Side-chain edits in a minibinder against methylmalonyl-CoA epimerase

A lone tyrosine, in a helical stretch it shares with a phenylalanine and two lysines, stands out on this face of the target, methylmalonyl-CoA epimerase from a Euryarchaeota archaeon. The binder has 76 residues. All structures and outcomes here are computed rather than measured, with effects on binding read from scores of the modelled interfaces.

Target sequence: MNEKNVEIDHIGIATKDIDQSSFFWEKIGFIKDYEDEIVEEQGVKVRYFSSTNKKSSAKIELLEPTGEETPIGKFLSKYGPGIQQLCLKVNNLEELLADLIESGVELIDEVPKIGSHGSKIAFVHPRSTGGVLVELTEY

Starting binder: MKRYRSYIFLSQFKDPDELLEYLKKKYPDVNFSVEPGEMDEEVVVTFEVPKGAYEAAIEIHSTIRDQDSGERYLYR

Each mutant is made from the best design so far and compared with it. Edits always refer to the binder.

The first mutant, R5->L in strand 1, is level with the starting design by the score. Neither the charged arginine nor the hydrophobic leucine gives a reliable placement on the target, so there are no contacts to compare. The edit is dropped.

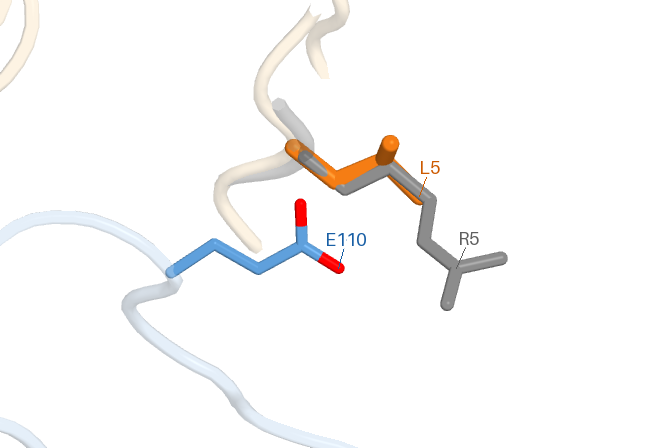
R5->L beside target E110, with the old side chain in gray, the new one in orange and target residues in blue. Dashes in these pictures mark polar contacts in a single prediction; the description keeps to bonds found in a majority of the models.

The loop edit R72->P is predicted to improve binding greatly. Where the arginine design has no dependable pose, the proline rests against target K74, F75, K78 and Y79. Its compact ring probably suits the aromatic rings and lysine stems, while stiffening the loop and removing a positive charge near those lysines. This mutant becomes the best design so far.

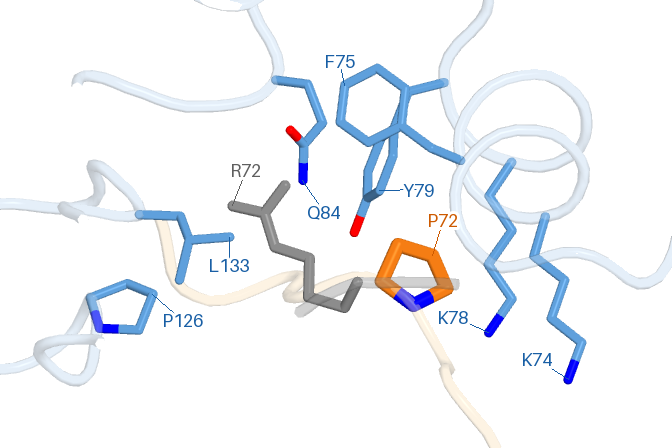
R72->P with target K74, F75, K78 and Y79.

Combining Y7->F, E38->Q and Y54->S gives a mutant that is far inferior by the score. Beforehand, binder Y7 in strand 1 hydrogen-bonds to target E106, pairs backbones with I108 and lies against L107, I108 and H125. Binder E38, in a loop, forms a salt bridge with target R127, and binder Y54 in helix 2 covers target E94, V111 and P112. With a hydroxyl, a charge and a ring removed together, no trustworthy pose remains, and the blame cannot be apportioned. The edits are discarded.

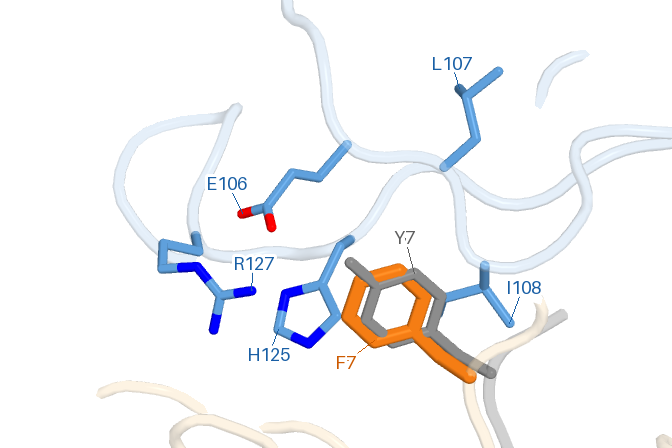
Y7->F with target E106, L107, I108 and H125.

S62->T, in helix 2, is predicted to impair binding severely. The serine has no lasting contact, whereas threonine touches target K113 and I114 and hydrogen-bonds to the I114 backbone. However, the binder shifts, and its Y7 loses the bonds to target E106 and I108. The move may cost more than the local gain, and serine stays.

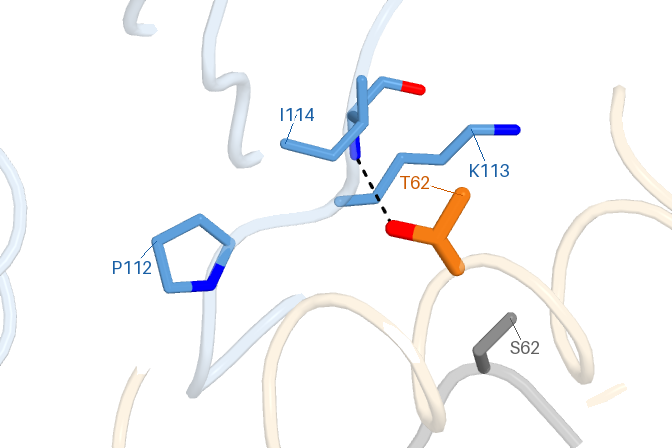
S62->T with target P112, K113 and I114.

H61->N, also in helix 2, is superior by the score. Asparagine keeps histidine's hydrogen bond to target D109 and adds bonds to the backbone of target V111 and P112, which plausibly reflects how well a small amide fits exposed main chain. The binder repositions: its R5 pairs backbones with target E110 and its E55 forms a salt bridge with target K120, while its Y7 gives up target E106, L107 and H125. The edit is carried forward.

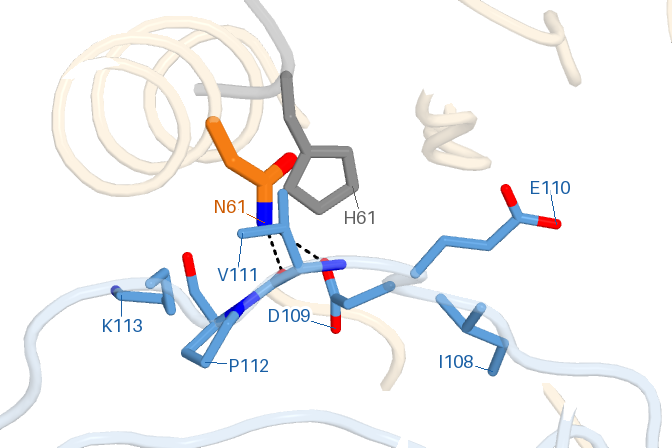
H61->N with target D109, V111 and P112.

Together, R3->M, N61->L and Y73->F are predicted to impair binding heavily. Binder R3 in strand 1 only grazes target E110, and binder Y73, in a loop, sits against target P71, I72 and Q84; after the edits, the complex has no credible pose. Leucine cannot make the side-chain hydrogen bonds of binder N61, a likely but unisolated cause. None of these edits is kept.

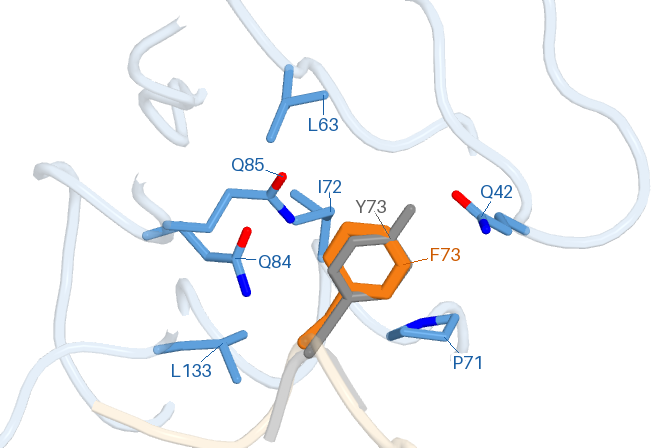
Y73->F with target P71, I72 and Q84.

The mutant carrying S62->T, S69->A and L74->E is predicted to improve binding. In the loop, binder E74 replaces leucine's contacts with target K74 and Y79 by a salt bridge to target K78, and the backbone of binder A69 hydrogen-bonds to target K74. Binder Y73 leaves target P71 and I72. Threonine merely preserves the contacts with target K113 and I114 that serine already has in this pose, so its earlier penalty may depend on context. This mutant alone cannot divide the credit, and all three edits enter the best design so far.

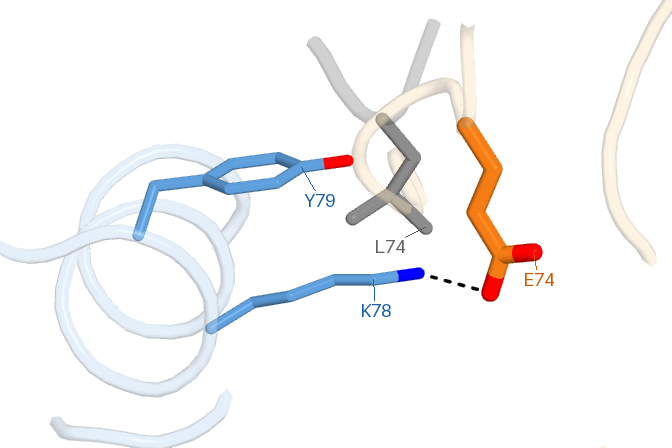
L74->E with target K78 and Y79, the old binder overlaid on the new pose.

On its own, Y73->F is inferior by the score. Tyrosine lies against target I108, H125 and P126, with its backbone bonded to target Y79; phenylalanine moves to target P71 and Q84. Binder A69 and E71 also lose their hold on target K74. The hydroxyl may favor the original arrangement of the loop, although the contacts do not show how. Tyrosine is retained.

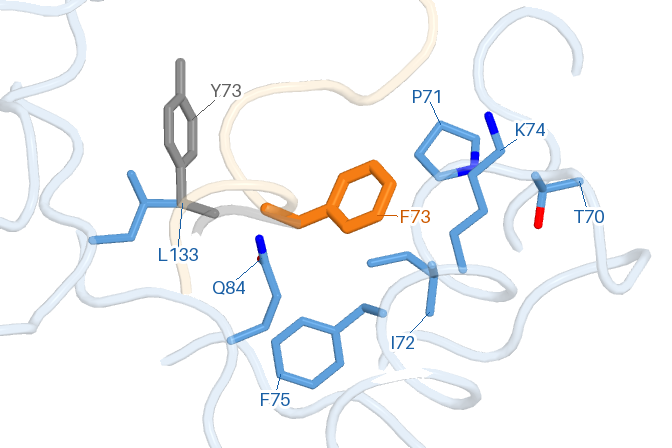
Y73->F with target P71 and Q84, the old binder overlaid on the new pose.

Y22->F, D66->K and Y73->F in one mutant are far inferior by the score. Binder positions 22 in helix 1 and 66 in helix 2 make no steady target contact before or after. The phenylalanine at 73 again moves, here to target P71, I72 and Q84, and binder R65 stops packing against target D109. The contacts leave the size of the drop unexplained, and the set is rejected.

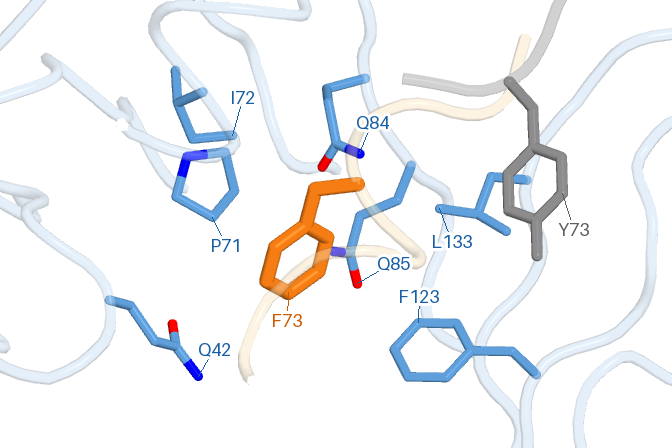
Y73->F with target P71, I72 and Q84, the old binder overlaid on the new pose.

P72->D is predicted to impair binding. Aspartate keeps none of proline's contacts with target K74, F75, K78 and Y79, and binder E71 loses its salt bridge to target K74. Since both arginine and aspartate fare worse, the position appears to need proline's shape or rigidity more than a charge of either sign. Proline stays.

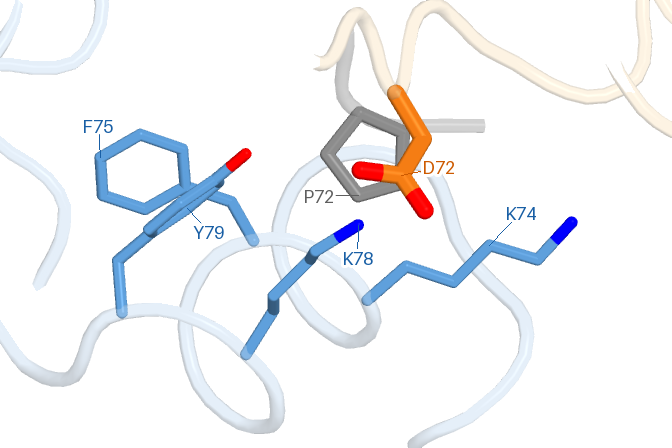
P72->D with target K74, F75, K78 and Y79.

With E55->D in helix 2, predicted binding is essentially unchanged. The shorter acid no longer reaches target K120, which suggests that glutamate's salt bridge contributes little. The edit is not adopted.

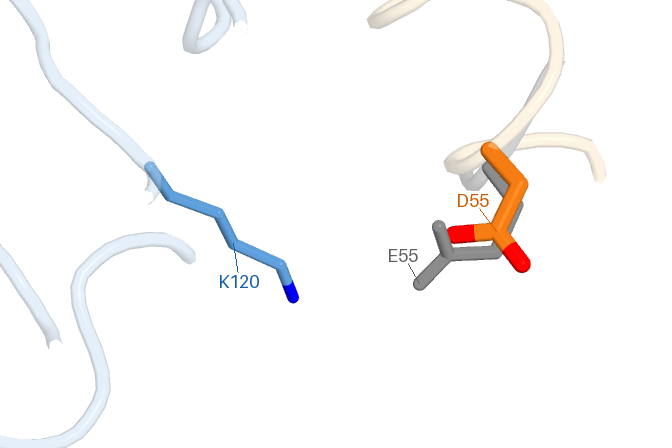
E55->D with target K120.

The score does not separate the loop mutant Y75->W from the best design so far. Tryptophan covers target P126 and R127, as tyrosine does, and extends to G131. There seems to be room for a larger ring but no reward for it, so tyrosine remains.

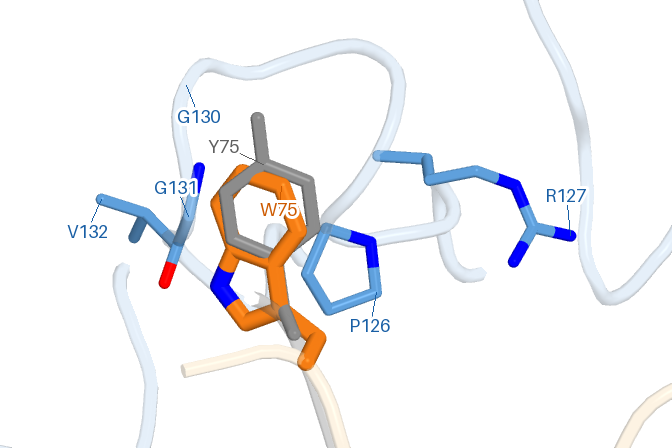
Y75->W with target P126, R127 and G131.

Y54->W, E71->D and Y75->W are jointly inferior by the score. Binder W54 keeps tyrosine's partners, and binder W75 lies on target H125 and P126. Binder D71 loses the salt bridge to target K74, and binder P72 lifts off target K74, F75 and K78. The shortened acid could be what loosens the loop, but it is not tested alone. The edits are set aside.

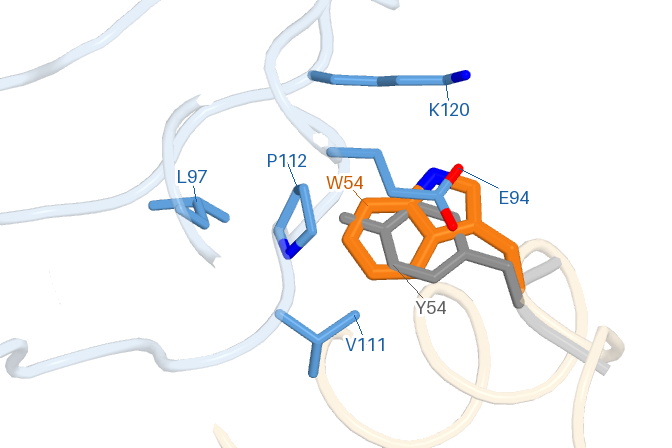
Y54->W with target E94, V111 and P112.

The reversion E74->L is predicted to impair binding. Leucine packs against target F75 and Y79, but the salt bridge to target K78 disappears, as does the backbone bond from binder Y73 to target Y79. This single edit supports a role for glutamate in the earlier gain, probably through charge pairing. Glutamate is kept.

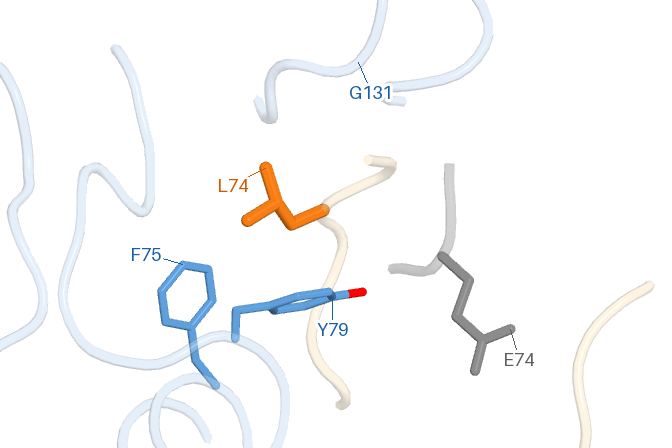
E74->L with target F75 and Y79, the old binder overlaid on the new pose.

A mutant with E38->D, Y54->F and Y73->F is inferior by the score. Binder D38 still pairs with target R127, and binder F54 still covers target E94, V111 and P112. Binder F73 once more settles by target P71, I72 and Q84, and binder E74 loses target K78. The result resembles that of Y73->F alone, and nothing is carried forward.

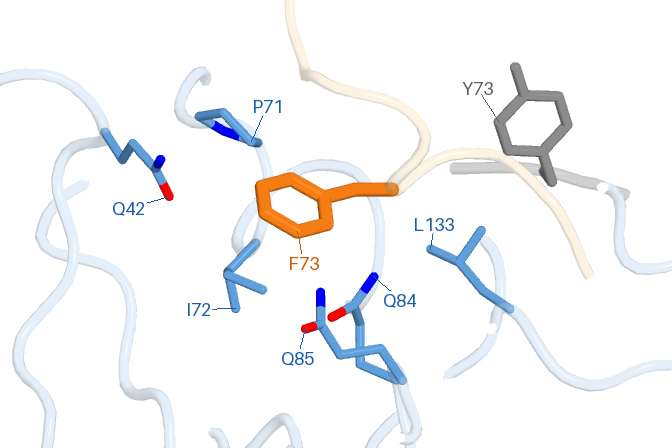
Y73->F with target P71, I72 and Q84, the old binder overlaid on the new pose.

Y4->L, E42->R and E74->P are together predicted to impair binding sharply. In strand 1, binder L4 keeps target V111 but loses E110; in strand 3, binder R42 loses a marginal touch on target H125. Binder P74 contacts target Y79 but cannot pair with K78, and the salt bridges of binder E38 and E71 also break. These losses may add up, despite a new bridge from binder D40 to target R127. The mutant is discarded.

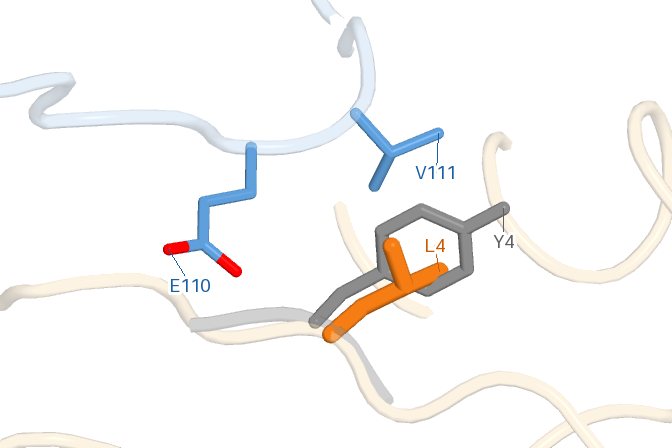
Y4->L with target E110 and V111.

The combination of R5->H, N61->V and A69->W is far inferior by the score. Binder H5 preserves backbone pairing with target E110 but not the salt bridge. Binder V61 touches target D109 and K113 without asparagine's hydrogen bonds, and the bulky binder W69 reaches target E41, Q42, G43, T70 and P71 as the pose shifts. Lost polar bonds and added bulk are both possible causes, and the edits are not kept.

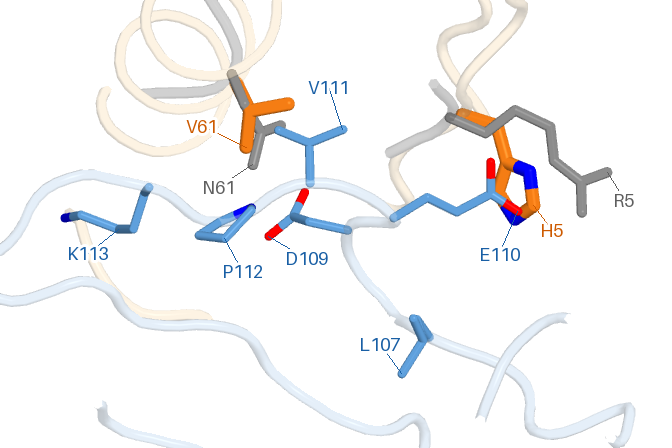
R5->H and N61->V with target D109, E110, V111 and K113.

The best design overall carries H61->N, S62->T, S69->A, R72->P and L74->E. It is far superior to the start by the score, and its interface is predicted with confidence.

Final binder: MKRYRSYIFLSQFKDPDELLEYLKKKYPDVNFSVEPGEMDEEVVVTFEVPKGAYEAAIEINTTIRDQDAGEPYEYR

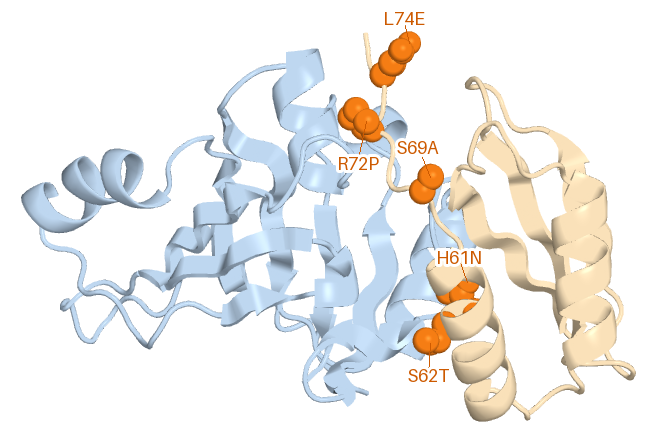
The final complex, with the target in pale blue, the binder in pale orange and side chains that differ from the start as orange spheres.

The predictions favor a binder that holds two parts of this target. At the helix bearing target K74, F75, K78 and Y79, they favor proline at binder position 72, flanked by glutamates at 71 and 74 that pair with the lysines, and tyrosine at 73 reaching toward target I108, H125 and P126. The clearest support is for positions 72, 73 and 74, each tested singly. Along target I108 to I114, they favor a small hydrogen-bonding amide at binder position 61, accompanied in the model by backbone pairing from binder R5 and Y7, a ring at 54, hydrophobic packing by I58 and a salt bridge from R65 to target D109.

Binder position 55 tolerates a shorter acid and position 75 a larger ring, while threonine at 62 appears to depend on its context. The predictions argue against a charge at 72, phenylalanine at 73 and leucine at 74, and, less certainly because they appear only alongside other edits, against hydrophobic side chains at 61 and a shortened acid at 71.